Side-chain edits to a minibinder against a Burkholderia LuxR family regulator

The target was a LuxR family transcriptional regulator from Burkholderia.

Target sequence: MQREGRERLPVLVVDGHPIVADAIGGVLVDLDSRLDVTVCHSAVGAIDAFRRVPTWFRILVDLEMPRGGLALARQFHASGIADRCAIVTAGARPSWIAEAKRLGMIAYVVKDAPLGVFSGALQSILDGRPAFPEIVAGMRLTARQQDVLQLLCAGYSTKEIAAMLSLAIGTVDNHIASAMRILGVRNRTHAITRALALGMIDACEGEGWESGSGEPVARKRGAMSA

Starting binder: SSEKDKAIVSILKKVFRAFMKEVLKEAGLPLTAENVKKAKPTDEQYEALKKEMIKKAKEKGLEKEVTDLLNKNMGLILDMLYSDLRRRLRQ

This is the structural model for those sequences.
Amino acid sequence: MQREGRERLPVLVVDGHPIVADAIGGVLVDLDSRLDVTVCHSAVGAIDAFRRVPTWFRILVDLEMPRGGLALARQFHASGIADRCAIVTAGARPSWIAEAKRLGMIAYVVKDAPLGVFSGALQSILDGRPAFPEIVAGMRLTARQQDVLQLLCAGYSTKEIAAMLSLAIGTVDNHIASAMRILGVRNRTHAITRALALGMIDACEGEGWESGSGEPVARKRGAMSA
Amino acid sequence: SSEKDKAIVSILKKVFRAFMKEVLKEAGLPLTAENVKKAKPTDEQYEALKKEMIKKAKEKGLEKEVTDLLNKNMGLILDMLYSDLRRRLRQ
Repeated sequence: MQREGRERLPVLVVDGHPIVADAIGGVLVDLDSRLDVTVCHSAVGAIDAFRRVPTWFRILVDLEMPRGGLALARQFHASGIADRCAIVTAGARPSWIAEAKRLGMIAYVVKDAPLGVFSGALQSILDGRPAFPEIVAGMRLTARQQDVLQLLCAGYSTKEIAAMLSLAIGTVDNHIASAMRILGVRNRTHAITRALALGMIDACEGEGWESGSGEPVARKRGAMSA
Repeated sequence: SSEKDKAIVSILKKVFRAFMKEVLKEAGLPLTAENVKKAKPTDEQYEALKKEMIKKAKEKGLEKEVTDLLNKNMGLILDMLYSDLRRRLRQ
């Protein structure tokens, strides 16, 4: 039986470890035989390869490369193709996850994820669906819980927060308790630290608060002051 | 080097095939692509697999390289090994 007459889909995989880059390429081709995978081991090689193809279907970038995988990711964002890009790297680092979201990337995929989670995330990338670490995606605070933790981070008391948000003090206490349970911590100081580490709230220096915000847009510090 | 990389991949594939054969044998099942797809080794079995891979790597002077590779990429490596083994079993 002849292969499909469909065009090949160019994919760029950038990872400094040859075994890892080849493994990612192999898993990708097994998921979709139309993929034409180019593997690069450096940022320079990736830029050269990027320039040879008029349109990339997907670009997967490791951040632990010796010469700035994050700088490469930012360059792809500046080129207007971040919505075709994903981070594929070791470890779920909150600051890197927040940056990937800020840049408008499809995904942040952890290479040491449980079996099936990694290939499932690759499939989501190919389908154009968001794929971020399950811990971050599964640990979701409500907008009100985020507001309360953000104000605690800024140093306000429970009473002050209640006044600022037009809530009863007991309601603020309930939001804190619920946030602590979701985060798996036993005190509010740890809740603030863990929420910061997971990119669920921003560092609080000098920023005003916008009450009544709906969905979080990004978890990285960088809120506008205009 | 390319020769080191090929040796590492060979070790991983050989140890993984033997591991899956034993996991399935304990369940009374033959080594087939379908049974590999359905297999659900325990966390303890996966930890034993990792230790065996490192042990075999040590015998060939590749302990550091394989330990670092697996510590950072275990999920990806397992996905690759499952895919490779299933493909080979269908041939």

All structures and binding effects described here were model predictions, so experiments might show something different.

The first trial made S83V in the binder's fourth helix, where Ser83 hydrogen-bonded to the target's Asp30. The variant's predicted grip on the target tightened, and it became the best design so far. Val83 rested against Asp30, while both the hydrogen bond and a salt bridge from binder Arg87 to Asp30 disappeared. The added nonpolar surface was probably worth more here than those polar links.

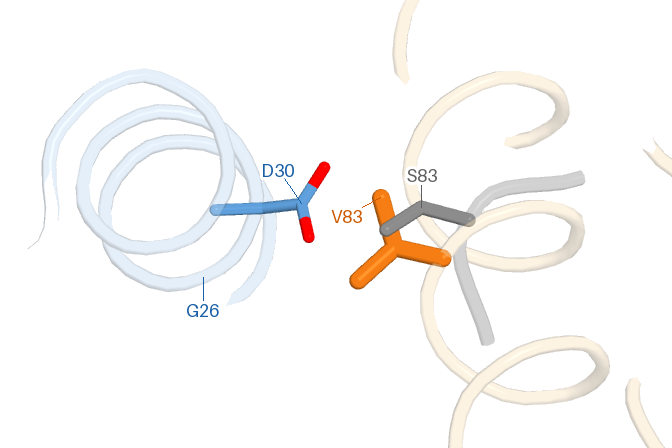
S83V beside target Gly26 and Asp30, with the old side chain in gray, the new one in orange and target residues in blue. Throughout, dashed lines are the polar contacts of just the one model drawn; the discussion ignores those that don't recur across predictions.

The second trial paired D5L with G75L. In the binder's first helix, Asp5 lay against target Ile19, while Gly75, in the fourth, grazed target Lys111, Asp112 and Ala113. When evaluated, the pair hurt predicted binding badly and was dropped. The variant could not be placed reliably on the target, leaving no contacts to explain the loss. One possibility was that leucine needed more room than the glycine site offered.

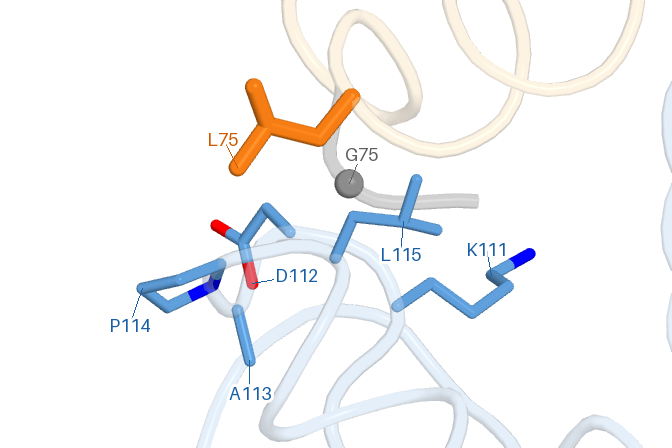
G75L beside the target stretch from Lys111 to Leu115.

The third trial, D5E, lengthened the acidic side chain resting on target Ile19. In short, binding was likely unchanged, and the edit was not kept. Glu5 reached target Pro18 as well as Ile19, but the extra contact apparently added little.

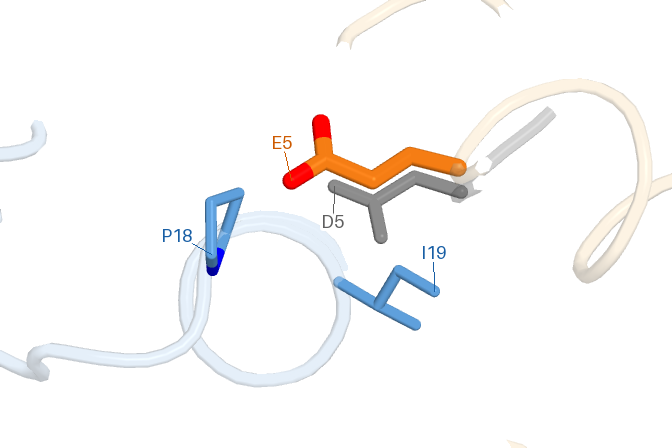
D5E with target Pro18 and Ile19.

The fourth trial combined L69T and L76M in the fourth helix. Leu69 leaned on target His17 and Ile19. Leu76 sat among target Val20, Ala23, Ile24, Lys111 and Phe118, its backbone hydrogen-bonded to that of Lys111. The variant was predicted to bind far less strongly and was discarded. Thr69 only brushed His17, Met76 kept its hydrophobic neighbours but lost Lys111, and binder Lys72 came away from target Ala90. Either edit could have been responsible.

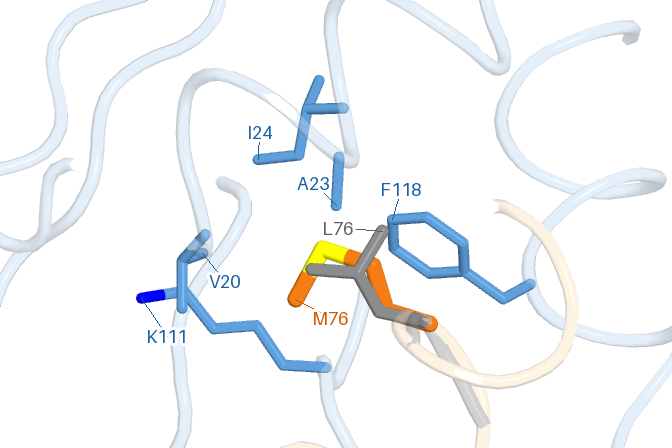
L76M among target Val20, Ala23, Ile24, Lys111 and Phe118, with the old binder overlaid on the new pose.

The fifth trial made L76F alone, replacing the leucine in that largely hydrophobic pocket with an aromatic residue. The modelled grip loosened sharply, so Leu76 stayed. No dependable bound structure emerged, although a broad, rigid ring may simply have fitted the pocket poorly.

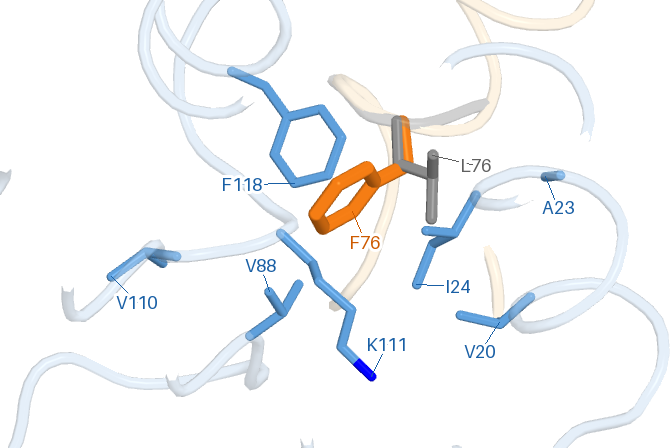
L76F overlaid on the earlier design's pose, near target Val20, Ile24, Lys111 and Phe118.

The sixth trial joined L76G, which removed the same pocket side chain, with D79Y. One helical turn along, Asp79 hydrogen-bonded to the backbone of target Ser119. On evaluation, the edits greatly harmed predicted binding, and neither was kept. Gly76 made only faint contact, whereas Tyr79 lay against target Val27, Leu115 and Ser119 and hydrogen-bonded to Asp30. An emptied pocket and glycine's tendency to destabilize helices were plausible causes, though the bulky tyrosine may have contributed.

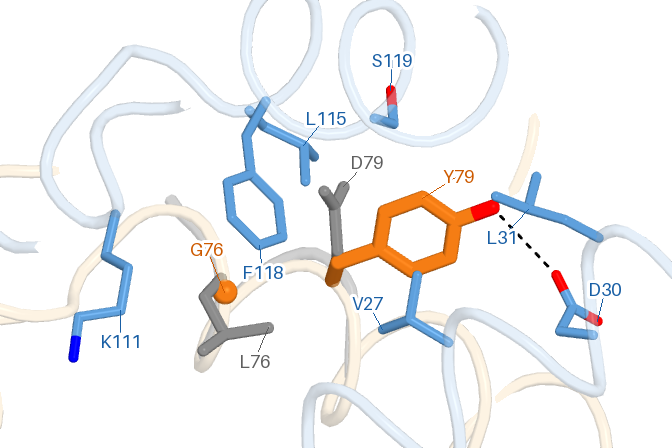
L76G and D79Y with target Val27, Asp30, Lys111, Leu115, Phe118 and Ser119.

The seventh trial tested L76M by itself, again replacing the leucine beside target Ile24 and Phe118. The short version was likely worse binding, and the edit was set aside. Met76 kept the backbone bond to target Lys111 but no longer nestled against that residue. Binder Asn73 also lost its contact with target Val20, although binder Asp79 gained a hydrogen bond to Ser119. Flexible methionine seemed to fit less well than leucine. The steeper fall in the fourth trial suggested that L69T had carried a cost of its own.

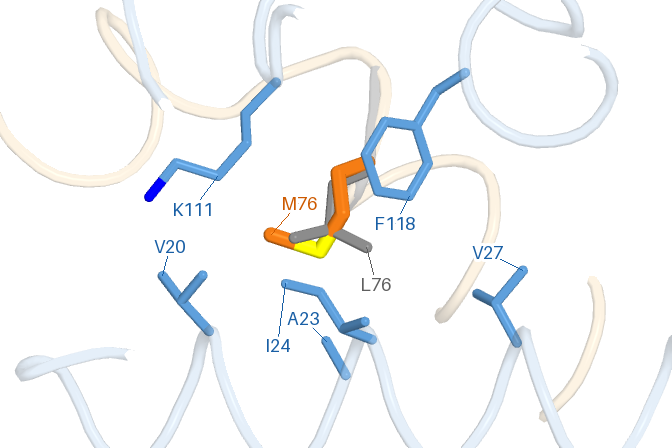
L76M with target Val20, Ala23, Ile24, Val27, Lys111 and Phe118.

The eighth trial introduced N71R and M80Y in the fourth helix. Asn71 skimmed target Asp112, and Met80 rested on target Ala23. The variant was expected to bind more strongly, and both edits joined S83V in the best design so far. Tyr80 covered target Gly26 as well as Ala23, while Arg71 remained marginal. Binder Asp79 gained a hydrogen bond to target Ser119, and binder Leu76 lost its contact with target Val20. A flat ring may have suited the surface left open by alanine and glycine, but arginine's charge near Asp112 could also have helped.

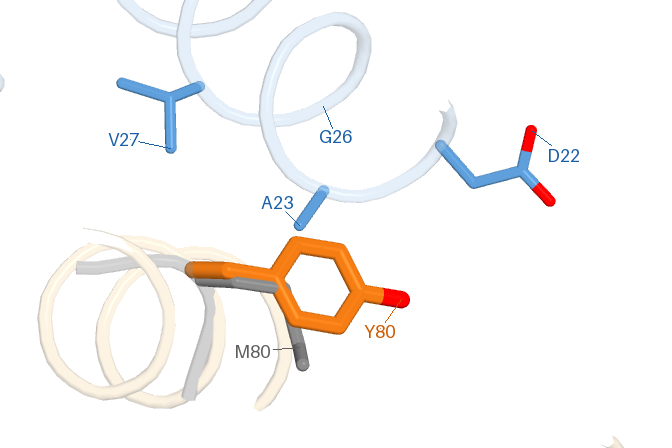
M80Y beside target Asp22, Ala23, Gly26 and Val27.

The ninth trial made N73A and L78F in the same helix. Asn73 lightly touched target Val20, Lys111 and Asp112, and Leu78 lay against target Leu115. The predicted grip neither tightened nor loosened, so the edits were left out. Ala73 settled against Lys111, and Phe78 kept the Leu115 contact, suggesting some tolerance at both positions.

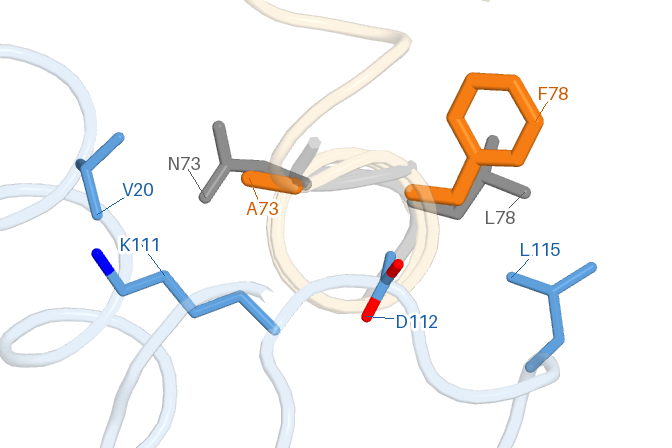
N73A and L78F with target Val20, Lys111, Asp112 and Leu115.

The tenth trial combined G75K and R86T. Gly75 brushed target Lys111, Ala113 and Leu115, while Arg86, late in the fourth helix, formed a salt bridge with target Asp30. Evaluation showed a large loss of computed binding, and the pair was rejected. Lys75 hydrogen-bonded to the backbone of target Asp112 and pressed on Ala113 and Pro114, while Thr86 had no lasting contact. The binder shifted, gaining some contacts but pulling its Asp5 and Ile8 off target Ile19. A side chain at position 75 may have displaced it, though the missing salt bridge could also have mattered.

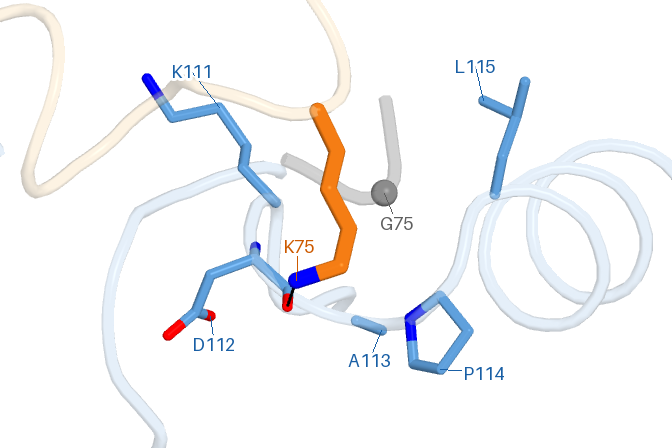
G75K beside target Lys111, Asp112, Ala113, Pro114 and Leu115.

The eleventh trial made V9L in the first helix and I77L in the fourth. Val9 sat against target Ile19, and Ile77 grazed target Ile19 and Ala23. In brief, no change in binding was predicted, and neither edit was retained. Both leucines made only light contact, so the close fit of Val9 seemed dispensable.

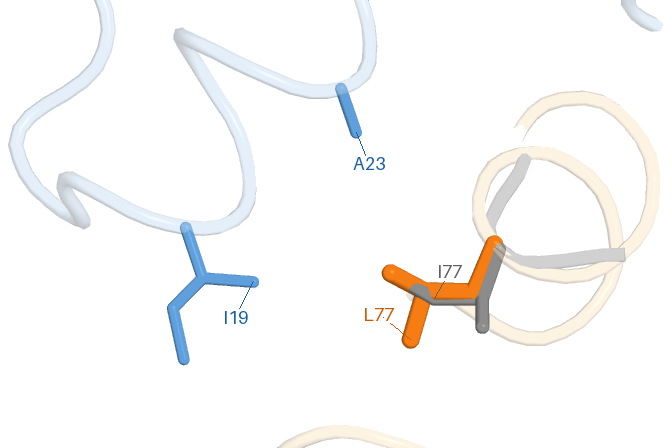
I77L near target Ile19 and Ala23.

The twelfth trial paired L76V with D79A. Leu76 contacted target Ala23, Ile24, Lys111 and Phe118, while Asp79 hydrogen-bonded to target Gly116 and Ser119. According to the prediction, the variant probably bound more strongly, and it became the best design so far. Val76 kept Ile24, Phe118 and Lys111, backbone bond included, and Ala79 met target Val27 and Phe118. Binder Asn73 and the Gly75 backbone gained hydrogen bonds to Lys111, although some contacts with target Leu115 and Gly26 were lost. Smaller side chains may have let the helix sit closer while sparing the cost of burying a charge. Neither edit could be credited alone.

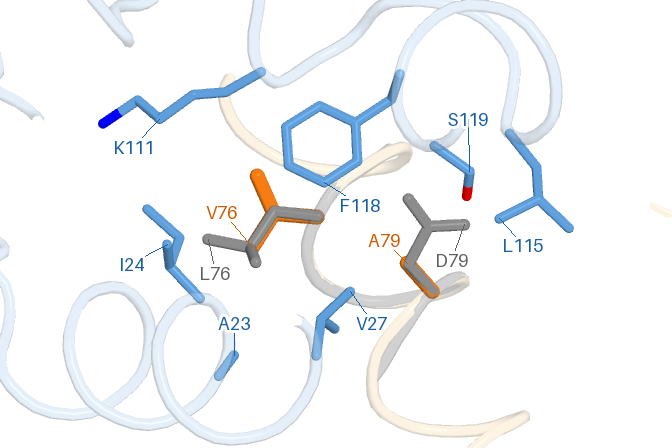
L76V and D79A with target Ile24, Val27, Lys111, Phe118 and Ser119, with the old binder overlaid on the new pose.

The thirteenth trial introduced M74W and Y82F in the fourth helix. Met74 skimmed target Lys111 and Asp112, and Tyr82 leaned on target Leu115. The modelled grip stayed about the same, and the edits were not carried forward. Trp74 remained peripheral and Phe82 still met Leu115, so the tyrosine hydroxyl appeared unnecessary. Renewed contacts of binder Val76 with target Ala23 and binder Leu78 with Leu115 brought no evident benefit.

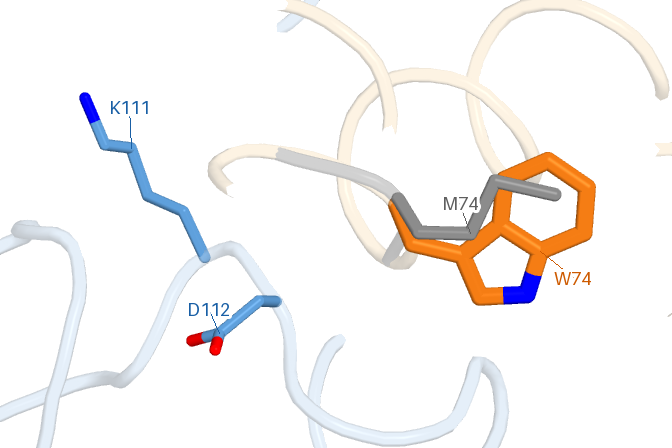
M74W near target Lys111 and Asp112.

The fourteenth trial, Y80W, enlarged the ring lying on target Ala23. When evaluated, it neither helped nor hurt predicted binding, so Tyr80 stayed. Trp80 rested on the same alanine, which suggested that tyrosine already covered the useful surface.

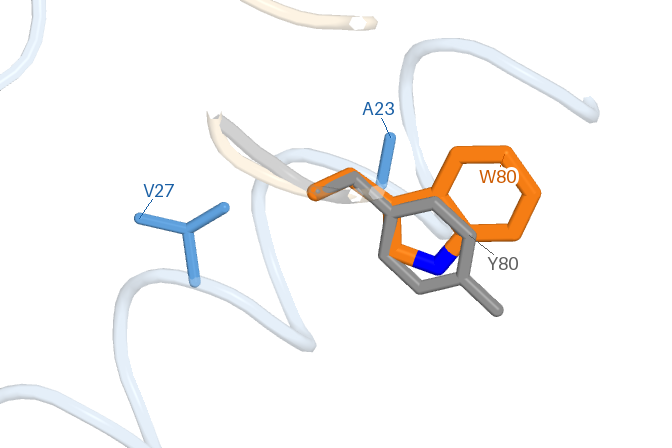
Y80W with target Ala23 and Val27.

The fifteenth trial made V9I and K72R. Val9 contacted target Ile19. Lys72, in the fourth helix, formed a salt bridge with target Glu64, lay against Ala90 and shared a backbone hydrogen bond with Asp112. The upshot was likely no change in binding, and neither edit was kept. Ile9 only brushed Ile19, while Arg72 lost the backbone bond but held Glu64 and Ala90. Either long, positive side chain seemed adequate there.

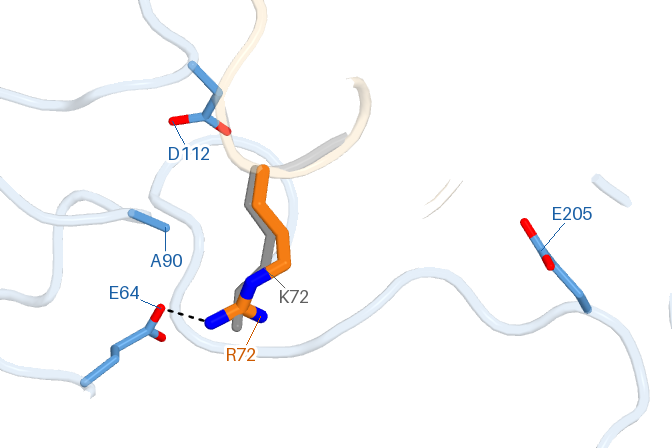
K72R with target Glu64, Ala90, Asp112 and Glu205.

The sixteenth trial combined N73E and V76I. Asn73 touched target Val20 and hydrogen-bonded to Lys111, and Val76 sat among target Ile24, Lys111 and Phe118. The variant was expected to bind much less strongly and was dropped. Glu73 formed a salt bridge with Lys111, and Ile76 reached target Ala23 and Val27 but no longer pressed on Lys111. Binder Lys72 lost target Ala90, and binder Ala79 lost Phe118. Isoleucine may have disturbed the seating of the helix, or the new charge may have been costly beside nonpolar Val20.

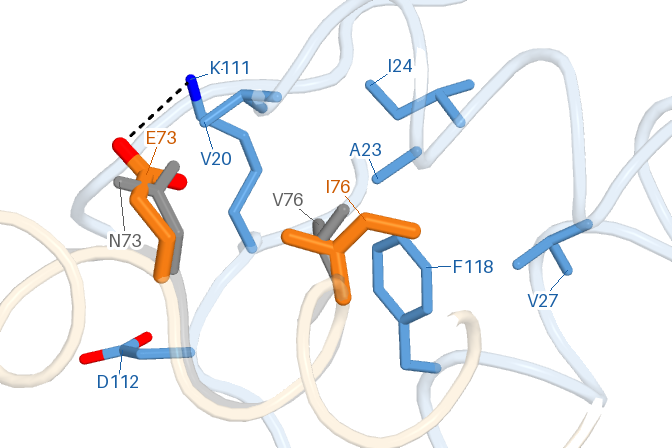
V76I and N73E with target Val20, Ala23, Ile24, Val27, Lys111 and Phe118.

The seventeenth trial made A79W, replacing the alanine that faced target Val27 and Phe118. The computed grip loosened, so Ala79 stayed. Trp79 kept both partners and added target Leu31, Leu115, Ser119 and Leu122, while binder Val76 traded its packing against Lys111 for Ala23. The large ring probably disturbed the neighbouring fit by more than its own contacts repaid.

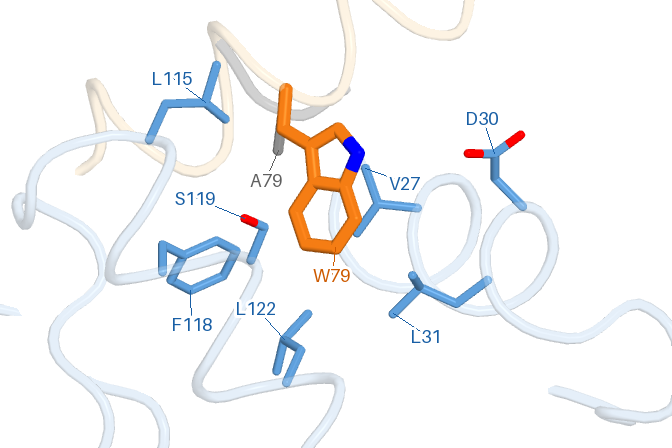
A79W among target Val27, Leu31, Leu115, Phe118, Ser119 and Leu122.

The eighteenth trial paired D5L with R71E. Asp5 lay against target Ile19, and Arg71 grazed target Asp112. Evaluation left predicted binding about where it had been, and the edits were not adopted. Leu5 added target Pro18, and Glu71 stayed marginal. Tolerance of this charge reversal hinted that M80Y had mattered more than N71R in the eighth trial. Likewise, tolerance of Leu5 pointed to G75L as the likelier problem in the second.

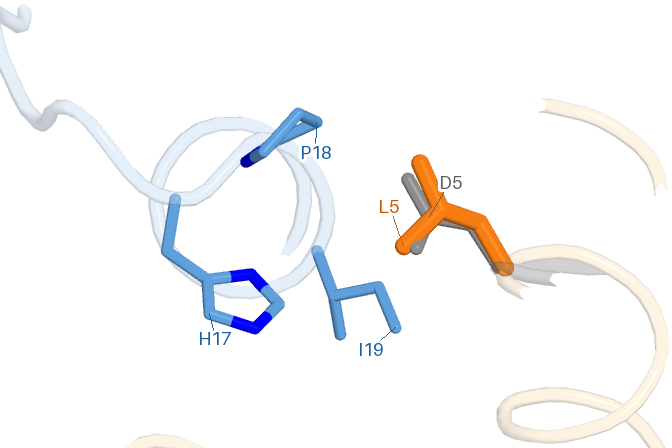
D5L beside target His17, Pro18 and Ile19.

The best design overall came from the twelfth trial and carried N71R, L76V, D79A, M80Y and S83V. It was predicted to bind far better than the start, with a confidently modelled interface.

Final binder: SSEKDKAIVSILKKVFRAFMKEVLKEAGLPLTAENVKKAKPTDEQYEALKKEMIKKAKEKGLEKEVTDLLRKNMGVILAYLYVDLRRRLRQ

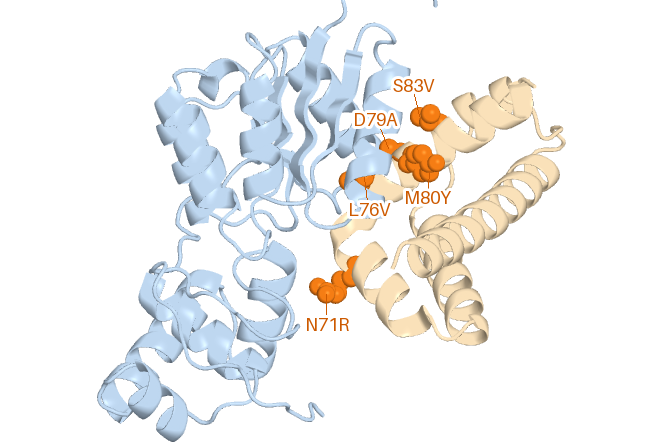
The final complex, with the target in pale blue, the binder in pale orange and the side chains that differ from the start as orange spheres.

Taken together, the predictions favored a binder whose fourth helix sat close against target Val20, Ala23, Ile24, Val27 and Phe118, with backbone hydrogen bonds to the loop at Lys111 and Asp112. The centre of that helix did best with compact residues: Gly75, and Val76 together with Ala79. Around them, the favored design had leucine at 69, a long positive side chain at 72 facing target Glu64, aromatic rings at 80 and 82, valine at 83, and Arg86 paired with target Asp30. Binder positions 5, 8 and 9 covered target Ile19, and the edits tried at 5, 9, 71, 74, 77 and 78 appeared to offer little.

The predictions disfavored phenylalanine or methionine at 76, tryptophan at 79 and probably threonine at 69. Paired edits also cautioned, less conclusively, against long side chains at 75, glycine or isoleucine at 76, tyrosine at 79, glutamate at 73 and removal of Arg86. A close fit at the centre seemed to matter more than additional contacts.